Side-chain choices for a minibinder against a carrier domain

The chemical problem at this site is how to cover exposed hydrophobic side chains that lie among charged groups and polar loops, since any polar group that loses its water needs a new partner. The target is a carrier domain-containing protein from Pseudomonadota, possibly a single domain of it, and the binder is a helical minibinder of 84 residues. All structures and outcomes here are computational predictions, not measured results.

Target sequence: MSSTQPPITALGDAPEQSALENELAVLLVESLNLEIAPSEIAPTAPLYGEGLGLDSIDILEVALEVSRKYGFQLRSDDERNQQIFQSLRSLAAHVAQNRGDS

Starting binder sequence: PSPEEYRRALAEARDMIRFAFRLLGKIYNMRYPGAPEGERERVFRLAEETKEAAIAEAERQPEITLEIVYDIMGRALRALRARV

In silico complex, binder last:
């Protein structure tokens, strides 16, 4: 059996997901003035803790920018907000499910 | 805006602000589980003061839009960052 490294379109679960992950990486780098390229952020790396090391103020700032950019609001009834901001992949999945263009 | 639209927008603004600062506290505890209690208390007190100021600012607005609320919260977070 050959390599399990398929074409780029199979890296995430869908092309829309991969594109959204890239958009969010750019947003993170620009919003937080990070000194890395967006492509250097592994999609599954934790945004806080041992991953990117973002603090709670950083995460909240990102949450506000994401809410503004993609047209959905963080509400008190969203019990999974901590998990949503775990990684780029988690965040992109949430944005794809909740942005207002569907 | 109609009085009903204003009331609904203000109620939502308060909810958004309260939730944001609740989320901030949860993420703080996850990021710094061993923070000294005195340091945690200081950060949470500053966050509470910042939340209250943001809500008060929203209550003073003659109209409430999402952009106004985001601006209030963004400025509040920058003020909090400067103090912690």
């Amino acid at each position: 059996m050959s390599s399990t490294q398929p074409p780029i379109t199979a890296l995430g679960d869908a092309p829309e997901q991969s594109a959204l992950e890239n958009e969010l990486a750019v947003l993170l780098v620009e919003s937080l003035n990070l000194e890395i390229a967006p492509s250097e952020i592994a999609p599954t790396a934790p945004l806080y803790g041992e991953g990117l090391g973002l603090d709670s103020i950083d995460i909240l700032e990102v949450a506000l920018e994401v809410s503004r950019k993609y047209g959905f609001q963080l509400r008190s009834d969203d019990e999974r907000n901590q998990q949503i901001f775990q990684s780029l992949r988690s965040l992109a999945a949430h944005v794809a499910q909740n942005r207002g263009d569907s | 805006p109609s009085p009903e639209e204003y009331r609904r927008a203000l109620a939502e603004a308060r909810d958004m602000i309260r939730f944001a600062f609740r989320l901030l506290g949860k993420i703080y505890n996850m990021r710094y589980p061993g923070a000294p209690e005195g340091e945690r208390e200081r950060v949470f007190r500053l966050a509470e003061e910042t939340k209250e100021a943001a809500i008060a600012e929203a209550e003073r607005q003659p109209e409430i839009t999402l952009e106004i609320v985001y601006d209030i919260m963004g400025r509040a977070l920058r003020a909090l960052r400067a103090r912690v």

In the starting model, binder helix 1 lies against target S56, I59 and L60 and reaches Y48, the L74 to S76 loop, N81 and Q82. Binder helix 3 follows the target's helical stretch from I57 to R68. Each design makes one substitution in the binder and is compared with the current lead, the sequence with the best computed ranking up to that point.

1. V43F, in helix 2, ranks better than the starting design. The valine has no consistent contact with the target, whereas phenylalanine reaches target I57. The longer side chain probably helps by letting helix 2 cover hydrophobic surface that valine cannot reach. This design becomes the current lead.

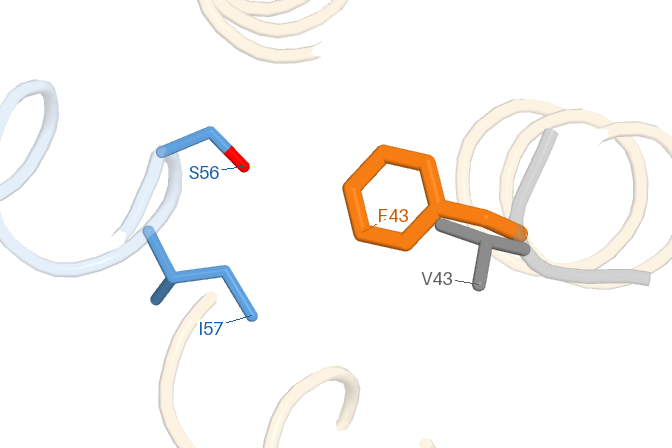
V43F beside target S56 and I57, with the old side chain in gray, the new one in orange and target residues in blue. The close-ups each come from a single predicted structure, whose polar contacts are dashed; the text counts only contacts that most of the models share.

2. R81P, in helix 3, is strongly disfavored by the calculation. In the current lead, the arginine forms salt bridges with target D55, D58 and E61 and rests against I57. The proline design cannot be placed reliably on the target, so its contacts are unknown. Proline removes the charge that complements this acidic cluster and may also disturb the helix. Arginine stays.

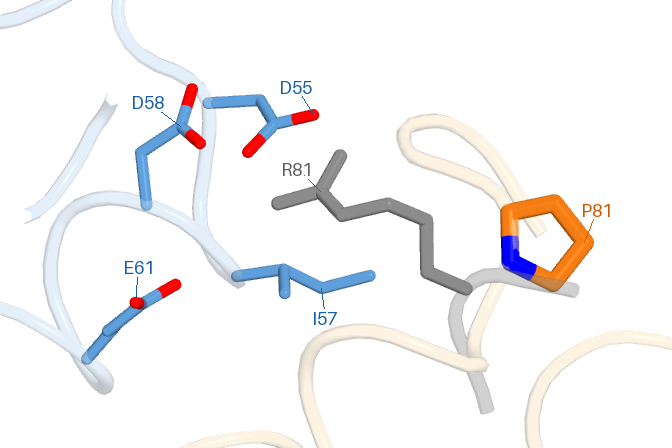
R81P with target D55, I57, D58 and E61.

3. For L77F, also in helix 3, the predicted effect is large and negative. Leucine sits against target L60 and E61, while the phenylalanine design yields no dependable model of the complex. A rigid ring may be too bulky where these helices meet, although there are no new contacts to confirm this. Leucine is retained.

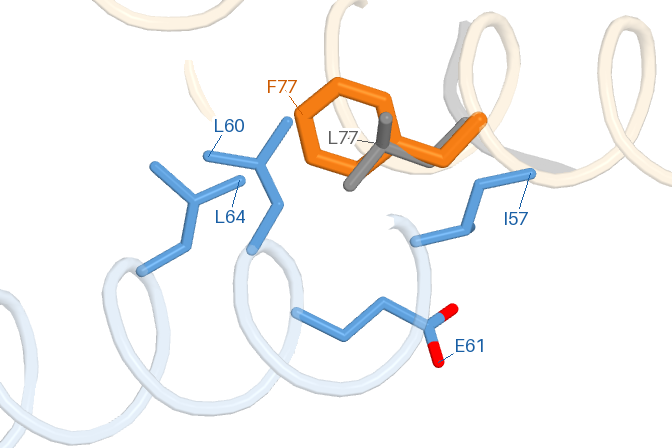
L77F near target I57, L60, E61 and L64.

4. F43Y, in helix 2, ranks worse than the current lead. Tyrosine trades the packing against target I57 for a hydrogen bond to target S56, and binder R31 loses its contact with target Y48. A new hydrogen bond need not be a gain, because both partners give up bonds to water. Here it apparently fails to repay the lost packing, and phenylalanine stays.

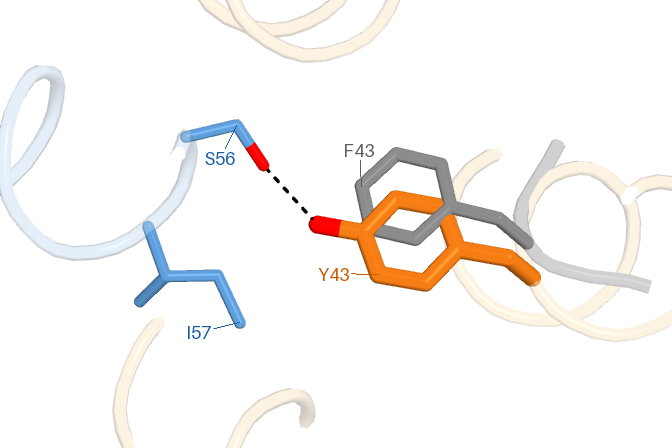
F43Y alongside target S56 and I57.

5. F43S is disfavored by the calculation. Serine gives up target I57 and finds no lasting partner, and a new hydrogen bond from binder K26 to the backbone of target S76 does not make up the difference. Of valine, tyrosine, serine and phenylalanine, only the last packs against that isoleucine, which plausibly explains why it keeps its place.

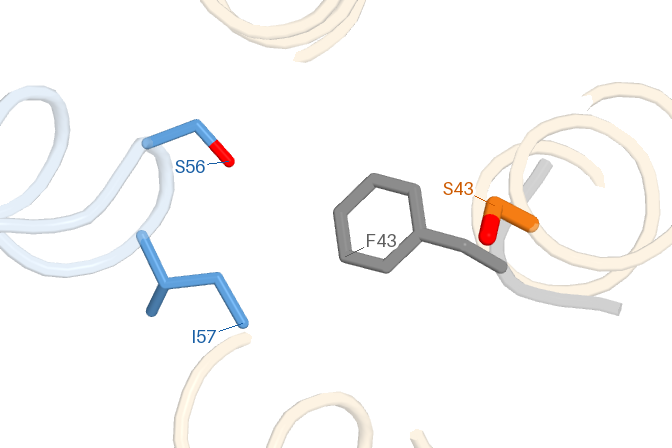
F43S with target S56 and I57.

6. L23K, in helix 1, has a negative predicted effect. Both leucine and lysine lie against target N81, so the contacts do not explain the drop. One possibility is the cost of partly removing a charged group from water without giving it a salt bridge. The current lead is unchanged.

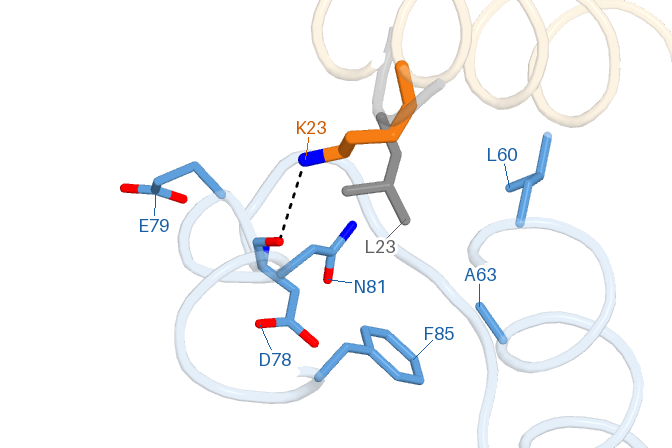
L23K amid target L60, A63, D78, E79, N81 and F85.

7. R81M, in helix 3, ranks far worse. Methionine offers a long, flexible chain that could in principle cover target I57, but it cannot replace arginine's salt bridges to target D55, D58 and E61, and no trustworthy arrangement of the complex emerges. Since methionine suits helices well, lost charge is a likelier common cause for this result and the proline one than helix distortion. Arginine is kept.

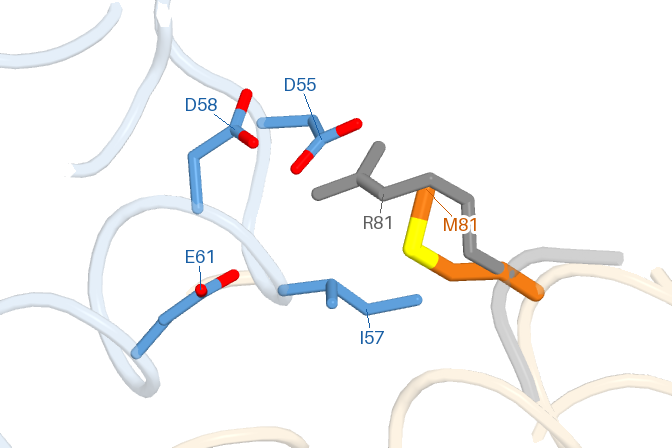
R81M beside target D55, I57, D58 and E61.

8. I27L, in helix 1, is favored by the calculation. Leucine keeps isoleucine's contacts with target S56 and I59 and adds target L60. The two side chains are isomers, so the advantage probably comes from shape: branching farther from the backbone seems to fit this surface better, and generally suits a helix too. The substitution is carried forward.

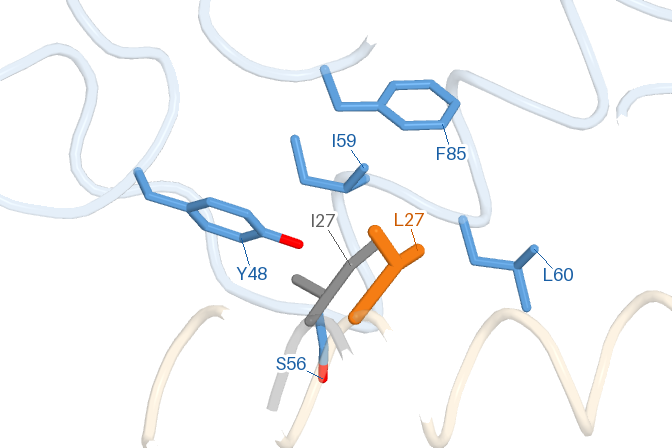
I27L among target Y48, S56, I59, L60 and F85.

9. The predicted effect of L23E, in helix 1, is strongly negative. In the current lead, this leucine touches target L60, S76 and N81, whereas glutamate holds no stable contact. Binder L27 also loses target L60, and binder Y70 exchanges a hydrogen bond to target S67 for packing against target L64. As with lysine, charge seems poorly suited to this partly hydrophobic spot, and leucine remains.

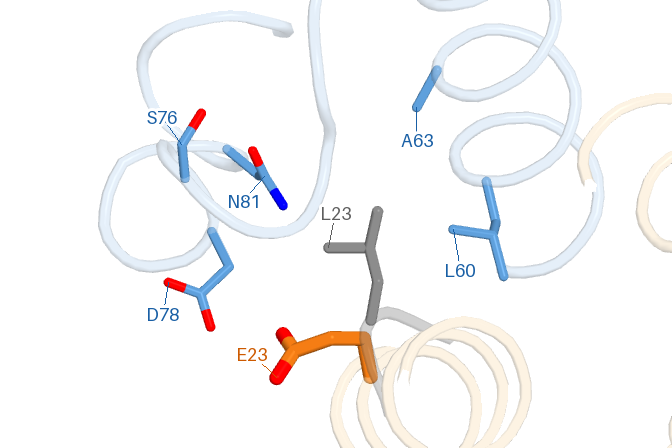
L23E near target L60, A63, S76, D78 and N81.

10. L24F, in helix 1, ranks far worse and is set aside. Phenylalanine touches the same target residues as leucine, namely S56, I57 and L60, but its neighbors suffer. Binder L23 loses target L60 and S76, and binder L27 also loses target L60. The larger ring may prop the helix away from the surface, so a substitution has to be judged by its surroundings as well as its own contacts.

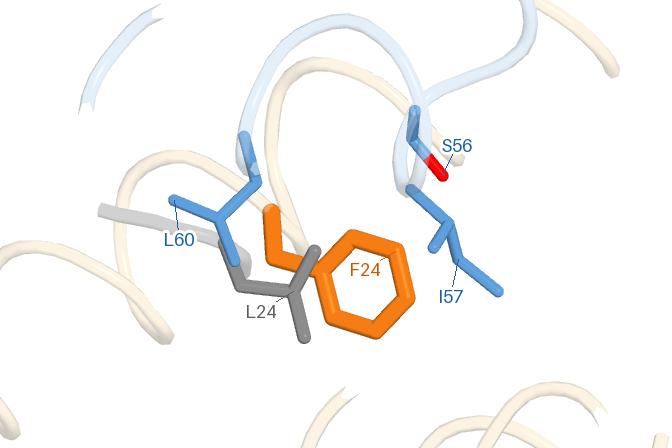
L24F with target S56, I57 and L60.

11. With L23F, in helix 1, the ranking is about the same. The ring keeps target S76 and N81 and touches target F85 in place of L60, while binder Y70 loses its hydrogen bond to target S67. Taken with the lysine and glutamate results, this suggests that nonpolar character matters more here than exact shape. The current lead keeps leucine.

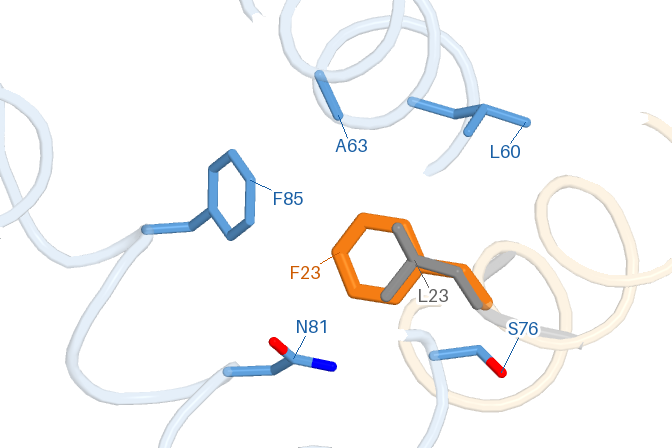
L23F among target L60, A63, S76, N81 and F85.

12. R31V, in helix 1, is strongly favored by the calculation. Arginine lies against target Y48 and donates a hydrogen bond to the backbone of target L54. Valine gives up that bond, keeps Y48 and settles against target D55 and S56, while binder Y70 gains contact with target L64. A compact side chain may allow closer seating, with less flexibility to lose on binding. This design becomes the current lead.

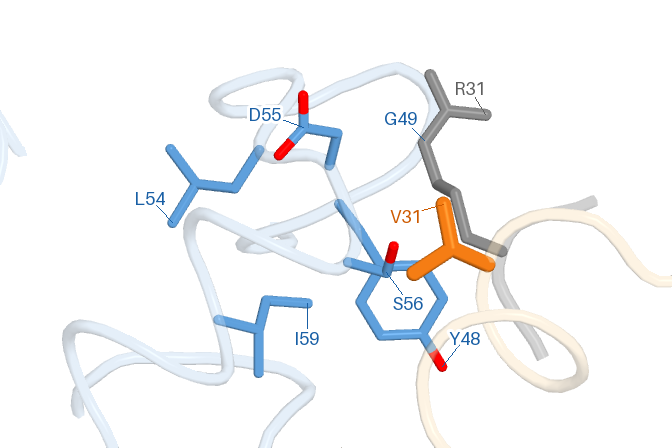
R31V beside target Y48, G49, L54, D55, S56 and I59.

13. K26I, in helix 1, has an essentially neutral predicted effect. Isoleucine preserves lysine's packing against target S76 and D78 but loses the salt bridge to D78, and binder Y70 picks up contact with target S67. This ion pair appears dispensable, unlike those of binder R81, perhaps because water competes well for it. Lysine stays.

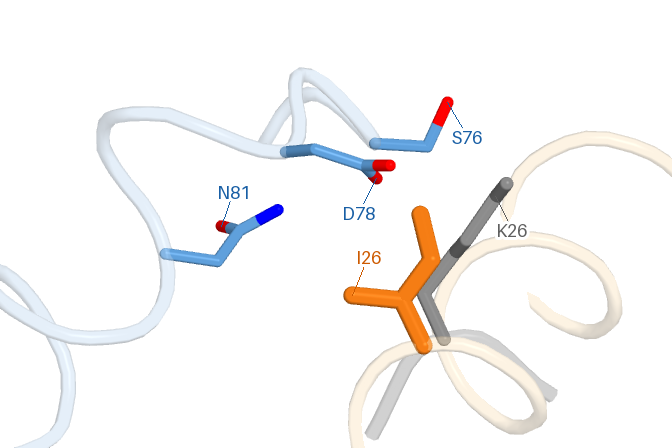
K26I with target S76, D78 and N81.

14. For F19N, in helix 1, the predicted effect is positive. In the current lead, phenylalanine only grazes target L74, R75 and S76. Asparagine rests against target Q73 and R75 and hydrogen bonds to the backbone of L74 and S76 and to the S76 side chain. Binder L23 also gains target F85, and binder Y70 gains target S67. An amide both donates and accepts hydrogen bonds, which likely suits this loop better than a nonpolar ring does. The substitution joins the current lead.

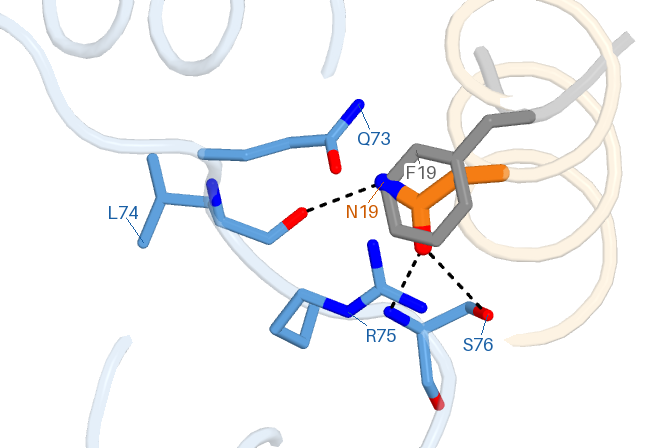
F19N alongside target Q73, L74, R75 and S76.

15. N19D ranks about level with the current lead. Aspartate keeps the hydrogen bonds to target S76, adds one to target Q73 and forms a salt bridge with target R75. It lacks the amide's donor, and the bond to the backbone of target L74 disappears. Binder L23 and M30 also lose target F85 and N81, respectively. Gains and losses seem to cancel, and asparagine is retained.

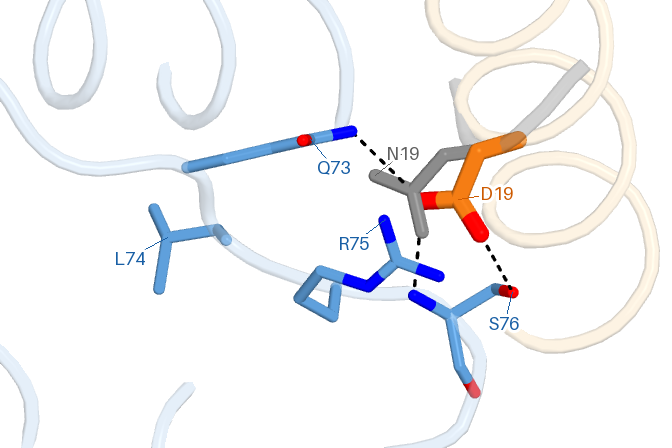
N19D with target Q73, L74, R75 and S76.

16. R22K, in helix 1, is neither favored nor disfavored by the calculation. Arginine leans on target S76, whereas lysine keeps the positive charge but only brushes that residue. Close packing at this position probably contributes little, and the current lead keeps arginine.

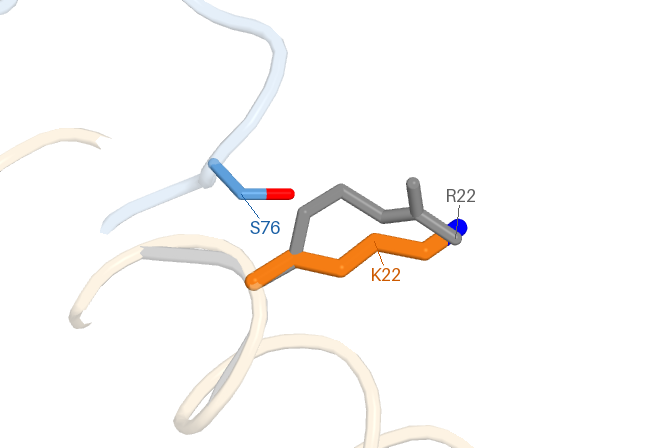
R22K next to target S76.

The best overall is design 14, which carries V43F, I27L, R31V and F19N. It ranks far better than the starting design, and its interface is predicted with confidence.

Final binder sequence: PSPEEYRRALAEARDMIRNAFRLLGKLYNMVYPGAPEGERERFFRLAEETKEAAIAEAERQPEITLEIVYDIMGRALRALRARV

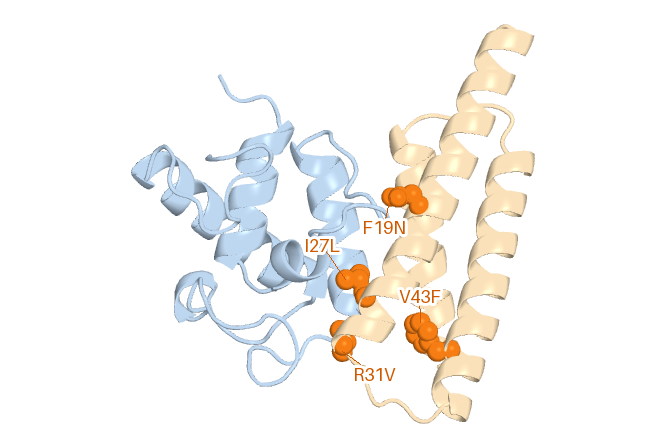
The whole final complex, with the target in pale blue, the binder in pale orange and side chains that differ from the start as orange spheres.

Against this target, the predictions favor a closely fitted nonpolar center over target I57, I59, L60 and F85. Binder leucines at 23, 24, 27 and 77 supply much of it, with phenylalanine reaching in from position 43 and a compact valine at 31 beside target Y48, D55 and S56. Binder M30, Y70, M73 and L80 extend the modelled packing, and binder D71 pairs with target R68, although these positions are untested.

Around that center, the predictions favor polar groups with specific partners: arginine at binder position 81 for the acidic cluster around target D55 and D58, and asparagine or aspartate at binder position 19 for the target loop from Q73 to S76. Binder positions 22 and 26 tolerate the alternatives tried, and position 23 accepts phenylalanine. The binder changes to avoid, by these calculations, are a charge at 23, the bulk of phenylalanine at 24 or 77, a small or hydroxyl-bearing side chain at 43, and loss of the positive charge at 81.